Student: What are the two sequences?

Tutor: The target is a TfoX/Sxy family protein from the Terrabacteria group, possibly a single domain of it: MAYDELLAKRVQKTLAACGLEFIERKMFGGIAFMLNGNMCCGIIQDELVLRVGRETAREMIQDDHIRTMDFTGRPMHGFVMVEAEALMNNNSLFEWLEPAISFASSLPPK

The starting binder is a nanobody: QVKLEESGGGLVQAGGSLRLSCAASGRISDDYLVGWFRQTPGKERELVAAIGWGTDITHYADSVKGRFTISRDNAKSTVYLQMNSLKPEDTAVYYCAALDAPDFDQYWGPGTQVTVSS

Modelled complex:
Amino acid sequence: MAYDELLAKRVQKTLAACGLEFIERKMFGGIAFMLNGNMCCGIIQDELVLRVGRETAREMIQDDHIRTMDFTGRPMHGFVMVEAEALMNNNSLFEWLEPAISFASSLPPK
Amino acid sequence: QVKLEESGGGLVQAGGSLRLSCAASGRISDDYLVGWFRQTPGKERELVAAIGWGTDITHYADSVKGRFTISRDNAKSTVYLQMNSLKPEDTAVYYCAALDAPDFDQYWGPGTQVTVSS
């Protein structure tokens, strides 16, 4: 398993443009971007992982290109994966990241 | 909160086999992934294999597919990596790792050296 490094650079630049300090961690088959110790977003292969919370996740998965994250073999409620095709059909990575940034910012620092 | 300890590393000739074990202590739930990373000097750790603690899901690096098999024994709180058809490029320090997936907290073992001689 690997992750799309070009997409990772796009995420890095987008987060930096928001003035946010993130720690990048390579994890099981991907990369995670941590805000104050909490997972915010990440990349597994060519898909974008977003932690948006249960309510927002339930709304987002109505899109056929978005699904509940399940890489452990169990649903990870509050986490979604966005297919590369959906990322190509949108012209703003920030619009994808915004709900995840908002959710992570609402969490206590770890 | 989770402690991991690897064993089974050593020196082996190319084409040979080794079995690594990772004993876990502490609380591990069905939402964890447990697996193996490896690292050569000057490079970042790379995923080798992972298994869901409560599921049959497995993940393998392309470079080891067909040669390595990950398994678990929850009663013994142990994860195994069977490494067959070993190559010199498999030489690395192998680390057991656990991911508390919902919280994205990672735990690491101290590592065990595997050396494959040609």

Student: Where does it sit?

Tutor: Numbering each chain sequentially, the binder's CDR1 and CDR2 meet the target loop around F71, T72, G73 and R74. Target F28 lies against binder L33, F37, L47, A50, A97 and L99. CDR3 reaches a hydrophobic patch including target M27, M39 and F79. Both the structures and the binding changes come from a computational model, with nothing measured. Each trial modifies the best design so far, the incumbent.

Student: What does the first trial, A101->V in CDR3, do?

Tutor: It scores below the start. Alanine touches target M76, and valine adds T72, but binder L99, F104 and Q106 each give up some packing. The branched side chain may unsettle the loop.

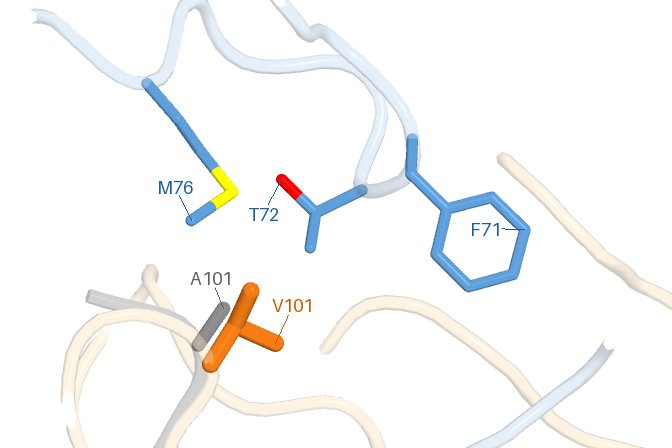
A101->V near target F71, T72 and M76, with the old side chain gray, the new one orange and target residues blue. Only one of the repeated predictions is pictured each time, with dashes for its possible hydrogen bonds; a bond that most other predictions lack is treated as absent in the text.

Student: And A101->L?

Tutor: Predicted affinity falls. Leucine reaches target F71 as well as M76, but CDR2 loses its packing on target G73 and the hydrogen bond from binder H59 to F71's backbone. The local gain seems to cost more elsewhere.

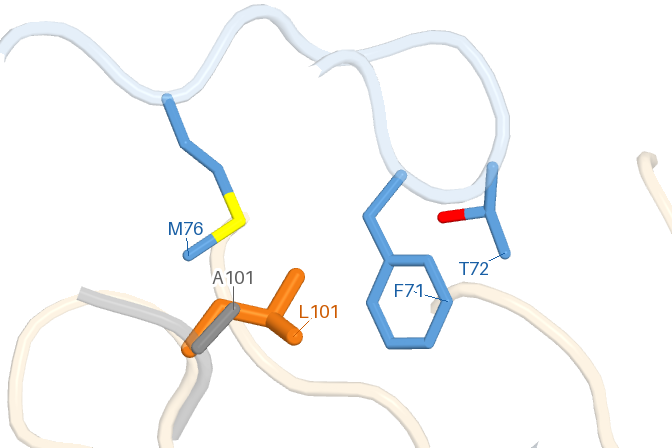
A101->L beside target F71, T72 and M76.

Student: What about G35->M in CDR1?

Tutor: It is predicted to bind far more weakly. Glycine only grazes target F28, and with methionine the model finds no reliable arrangement of the complex. There may be no room for a side chain here.

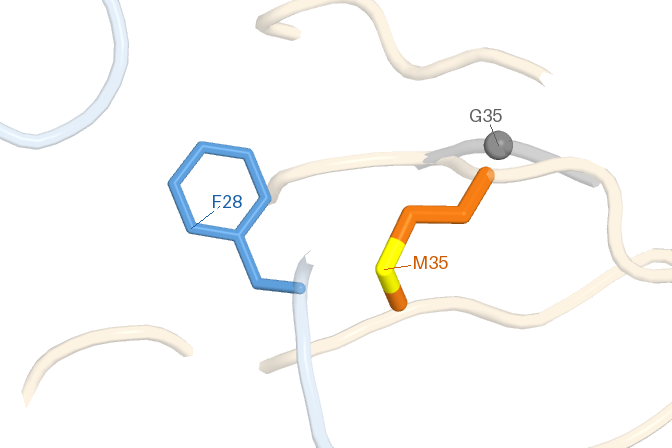
G35->M with target F28.

Student: How does I57->R + L99->F + P102->F fare?

Tutor: It scores about level with the start, which stays the incumbent. In CDR2, R57 keeps isoleucine's contacts with target T72 and G73 and adds a salt bridge and hydrogen bond to D70. In CDR3, F99 holds target F28 and trades F71 for M27 and T72, while F102 finds no stable partner. Gains and losses may cancel, but they can't be separated.

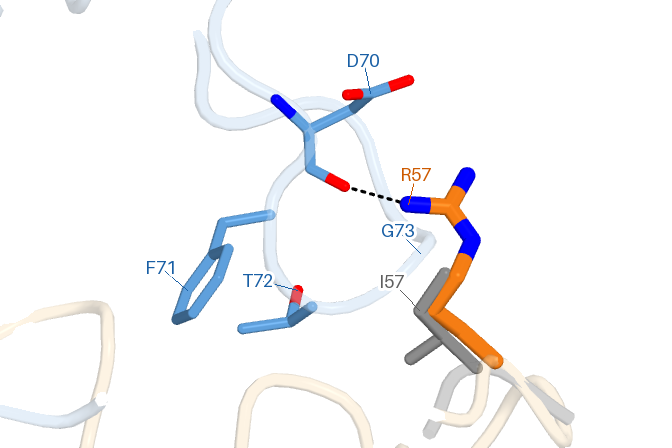
I57->R near target D70, F71, T72 and G73.

Student: What happens with T55->A in CDR2?

Tutor: Predicted affinity rises, and this becomes the incumbent. Threonine hydrogen-bonds to the backbone of target T72 and touches G73 and R74, whereas alanine keeps only G73. Those losses don't explain the gain, though a smaller side chain may sit more easily against this loop.

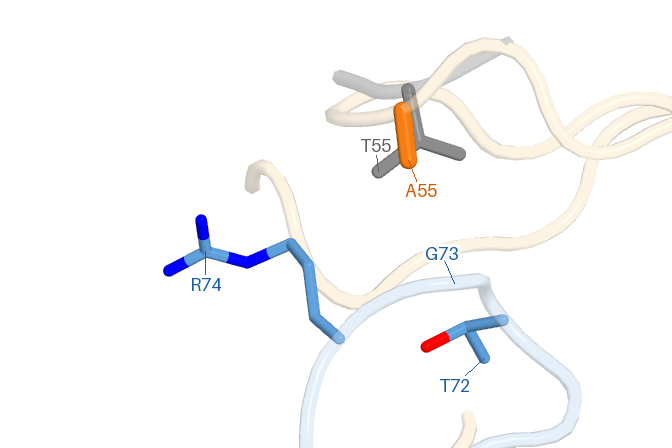
T55->A beside target T72, G73 and R74.

Student: With A55 in place, what about A101->F?

Tutor: It scores far below the incumbent. Alanine now touches target F71 and M76; the ring keeps M76 and swaps F71 for M27 and M69. Meanwhile binder F104 loses M69, and binder A97 and L99 lose target F28 and F71 respectively. The ring may be competing with its neighbors for space.

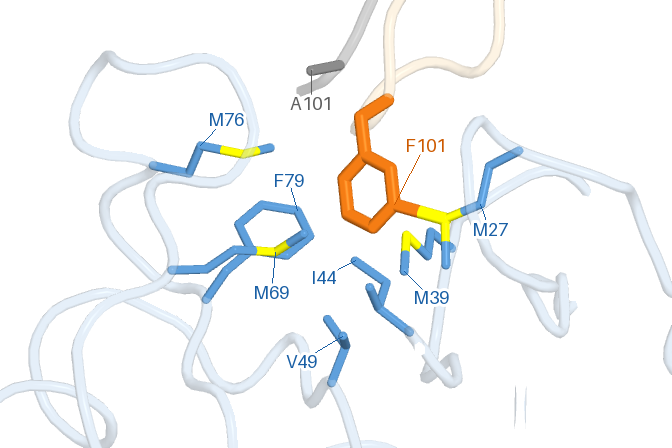
A101->F among target M27, M39, I44, V49, M69, M76 and F79.

Student: And L33->V + V34->Y + A97->I?

Tutor: The design is predicted to bind much worse, and no trustworthy pose emerges. In the incumbent, all three binder positions border target F28, V34 only faintly, and L33 also meets F71 and T72. Reshaping F28's surroundings could be the trouble, but no single substitution can be blamed.

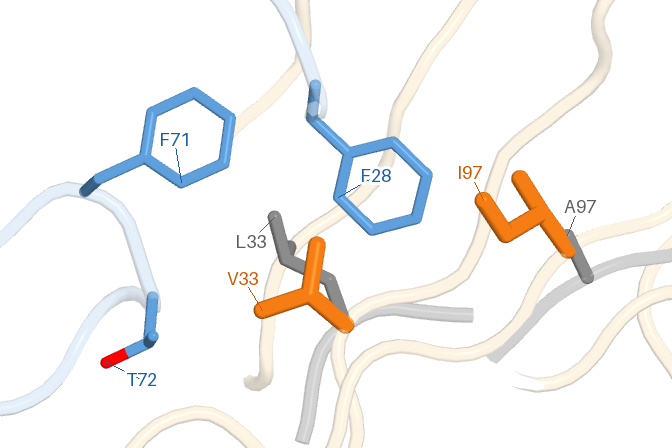
L33->V + A97->I with target F28, F71 and T72.

Student: What comes of G35->L + H59->F + F104->M?

Tutor: Predicted affinity falls sharply, again without a dependable pose. The substitutions remove the histidine that bonds to target F71's backbone and the ring lying on the hydrophobic patch. They also fill binder position 35, which alone might suffice, judging by G35->M.

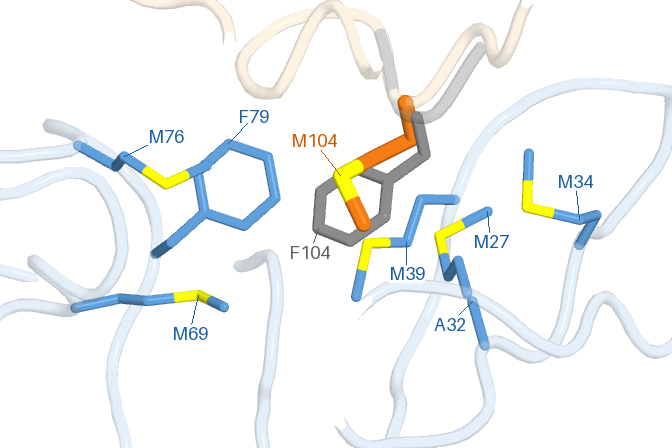
F104->M with target M27, A32, M34, M39, M69, M76 and F79.

Student: How about A97->F in CDR3?

Tutor: It underperforms in silico. Alanine rests against target F28, yet the larger phenylalanine hardly reaches it, and binder D103 and Q106 lose hydrogen bonds to target K110 and K26. The ring probably doesn't fit the space beside F28.

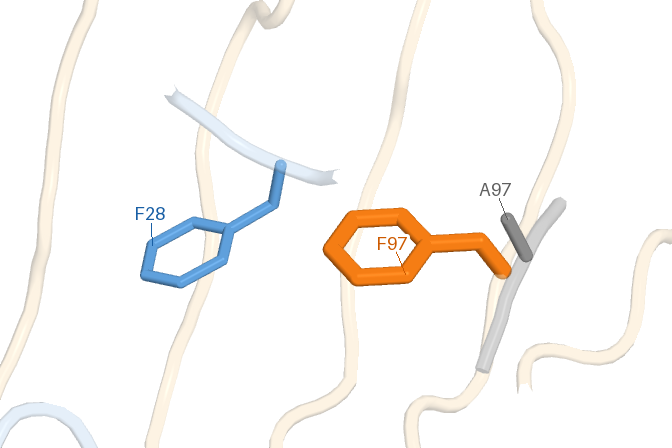
A97->F beside target F28.

Student: What does L99->F + A101->F + F104->W do?

Tutor: It outperforms the incumbent in silico and replaces it. F99 keeps target F28 and exchanges F71 for M27. F101 spreads over target M27, F28, M69, F71, T72 and M76. W104 leaves M69, M76 and F79, retains M27 and M39, and gains target G30, I31, A32, M34 and I44, plus a backbone hydrogen bond to R25.

Student: Why does F101 fare differently here?

Tutor: Plausibly, tryptophan's move onto the strands frees M69 and M76 for it, so the rings cover complementary hydrophobic surfaces. This trial alone can't divide the credit.

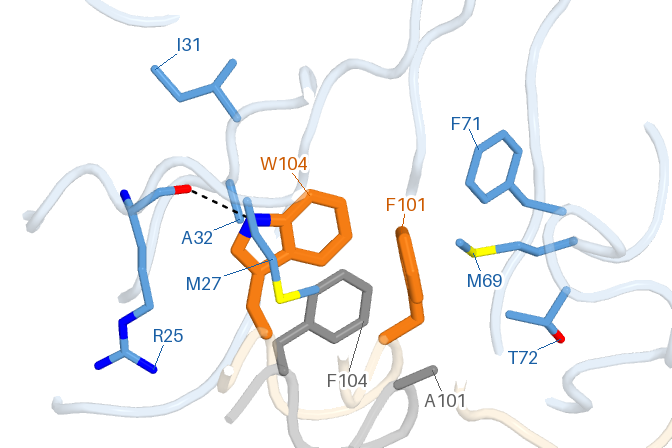
F104->W + A101->F among target R25, M27, I31, A32, M69, F71 and T72.

Student: On that design, what about D100->E?

Tutor: It is predicted to bind far more weakly. Aspartate only brushes target M27, and glutamate has no lasting contact. Despite new salt bridges elsewhere, neighboring binder F101 loses target M27 and F28, suggesting that D100 helps shape CDR3.

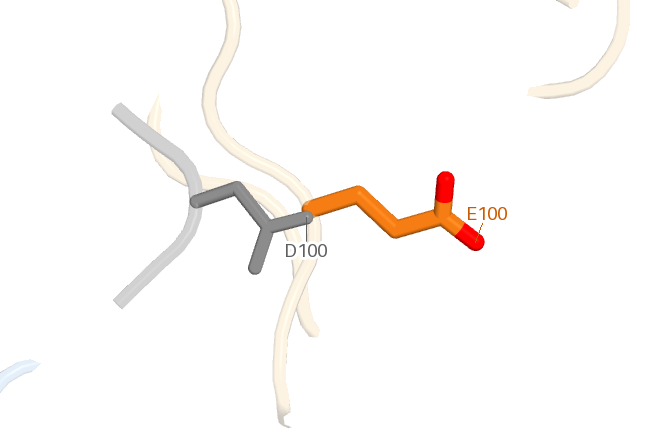
D100->E, with no target residue near enough to draw.

Student: And F99->M?

Tutor: That scores far below the incumbent. Methionine touches the same target residues, M27 and F28, but binder F101 loses F28 and W104 loses target G30. A rigid ring may brace its neighbors better than a flexible chain does.

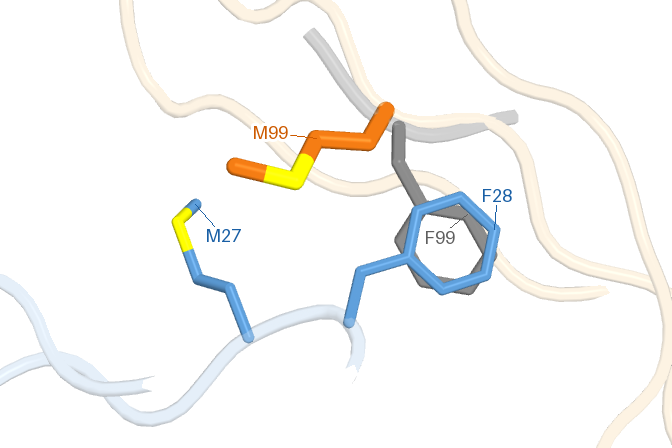
F99->M beside target M27 and F28.

Student: What happens with D31->R + A55->G + D100->S?

Tutor: Predicted affinity falls steeply. Binder position 31, in CDR1, loosens its hold on target M76, G55 scarcely reaches G73, and S100 has no steady partner. New backbone hydrogen bonds to target T72 appear, but binder L33 and I57 stop packing on it, and F101 again loses target F28. Any of the substitutions could be responsible.

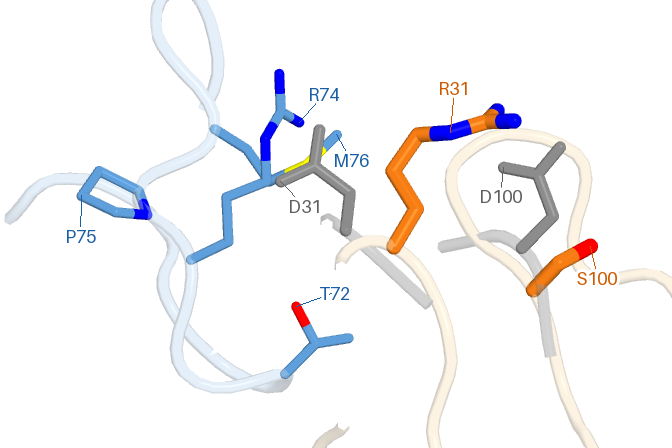
D31->R + D100->S with target T72, R74, P75 and M76.

Student: How does Y32->R + L33->I + G52->S compare?

Tutor: It underperforms badly in silico. I33 keeps leucine's partners, target F28, F71 and T72. Binder Y32 and G52 only skim T72, and their replacements add nothing. However, binder I57 and H59 lose packing along target F71 to G73, so CDR2 may be displaced, by which substitution is unclear.

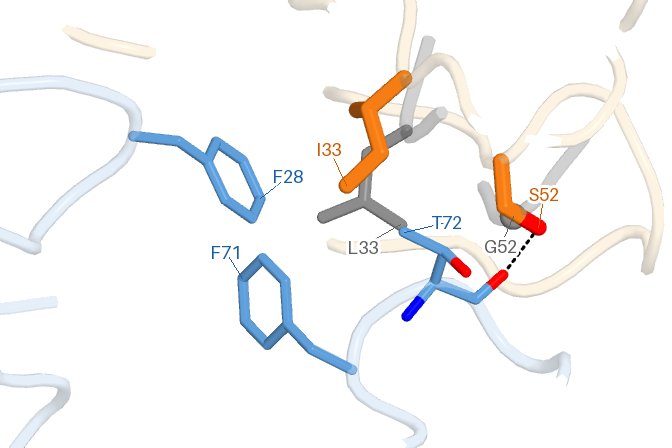
L33->I + G52->S near target F28, F71 and T72.

Student: What about A55->G alone?

Tutor: It is predicted to bind much worse. Alanine's contact with target G73 disappears, as does binder H59's packing on F71. Taken with T55->A, this suggests that a methyl group is enough to meet the target loop, while glycine leaves a gap or too much flexibility.

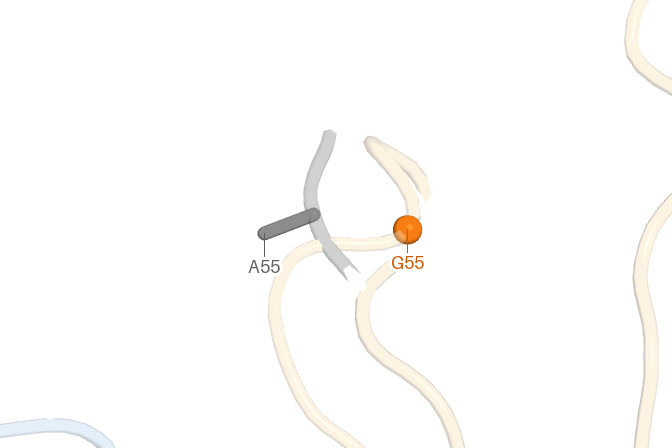
A55->G, with the old binder laid onto the new pose and no target residue near enough to draw.

Student: And reverting W104->F?

Tutor: Predicted affinity drops a long way. Phenylalanine keeps target M27, A32, M34 and M39 but misses G30, I31 and I44, and binder F101 loses target F28. This isolates tryptophan's importance alongside F99 and F101, probably because its larger ring covers more of the strands.

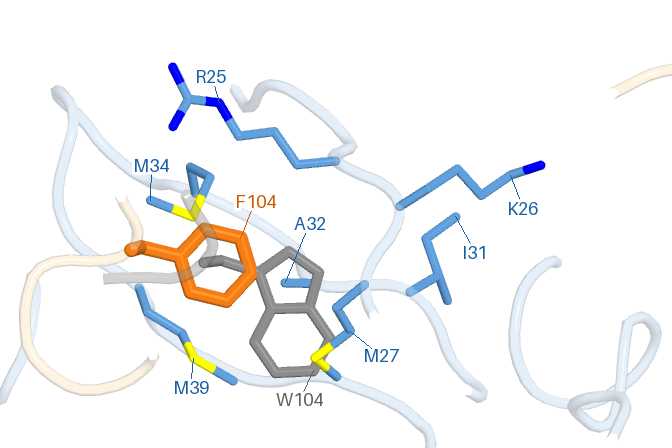
W104->F among target R25, K26, M27, I31, A32, M34 and M39.

Student: What does D30->E in CDR1 do?

Tutor: Predicted affinity is essentially unchanged, so D30 stays. Both acids lie against target R74 and form a salt bridge with it, so the extra length seems immaterial.

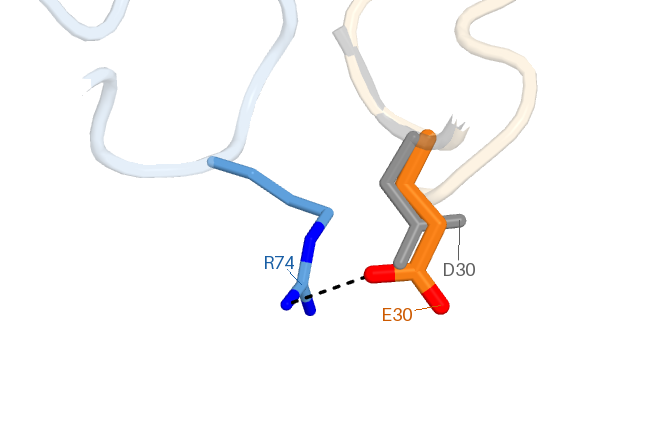
D30->E beside target R74.

Student: What about P102->R in CDR3?

Tutor: It is predicted to bind more tightly and becomes the incumbent. Proline touches target M76 and F79; arginine keeps F79 but brings its positive charge near target R51, which is normally unfavorable. Elsewhere, binder D30 gains a backbone hydrogen bond to target T72 and A55 reaches R74, while W104 loses its bond to R25. The local contacts don't explain the improvement, though a slight resettling of the binder might.

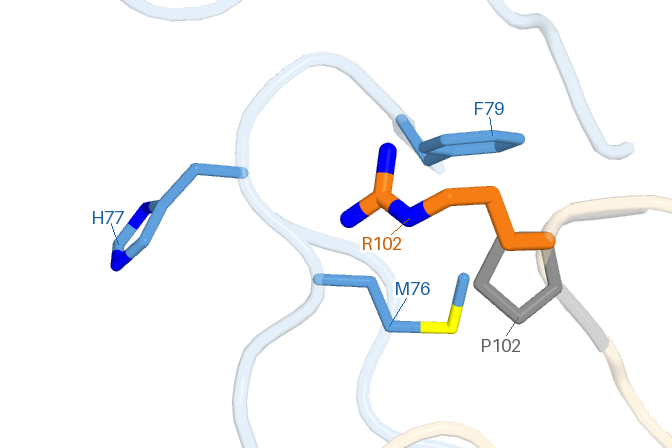
P102->R near target M76, H77 and F79.

Student: Which design is best overall?

Tutor: The one carrying T55->A + L99->F + A101->F + P102->R + F104->W. It scores far above the start, with a confidently predicted interface, although whether it really binds is unknown.

Its sequence is: QVKLEESGGGLVQAGGSLRLSCAASGRISDDYLVGWFRQTPGKERELVAAIGWGADITHYADSVKGRFTISRDNAKSTVYLQMNSLKPEDTAVYYCAAFDFRDWDQYWGPGTQVTVSS

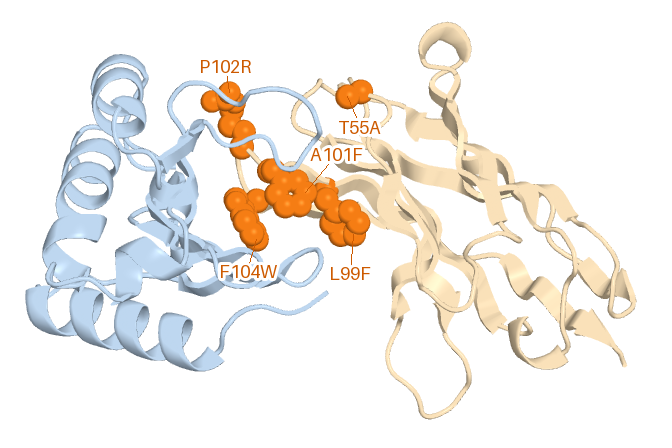
The whole final complex, with the target pale blue, the binder pale orange and side chains that differ from the start as orange spheres.

Student: So what does this target want from a binder?

Tutor: The predictions favor an aromatic CDR3 over its methionine-rich surface: binder F99 on target M27 and F28, F101 extending to M69, F71 and M76, and W104 across the strands. These appear to work as a set, since enlarging position 101 alone lowers predicted affinity. Binder L33, F37, L47, A50 and H59 complete the enclosure of target F28.

At the edges, they favor alanine at binder 55 against target G73 and arginine at binder 102, and accept either acid at binder 30 facing target R74. Binder D103 and D105 pair with target K110 and R25, though neither is varied here.

They argue against adding bulk at binder G35 or A97, replacing D100, putting glycine at 55, or giving up the rings at 99 and 104. A new contact is not enough if neighboring residues lose their packing.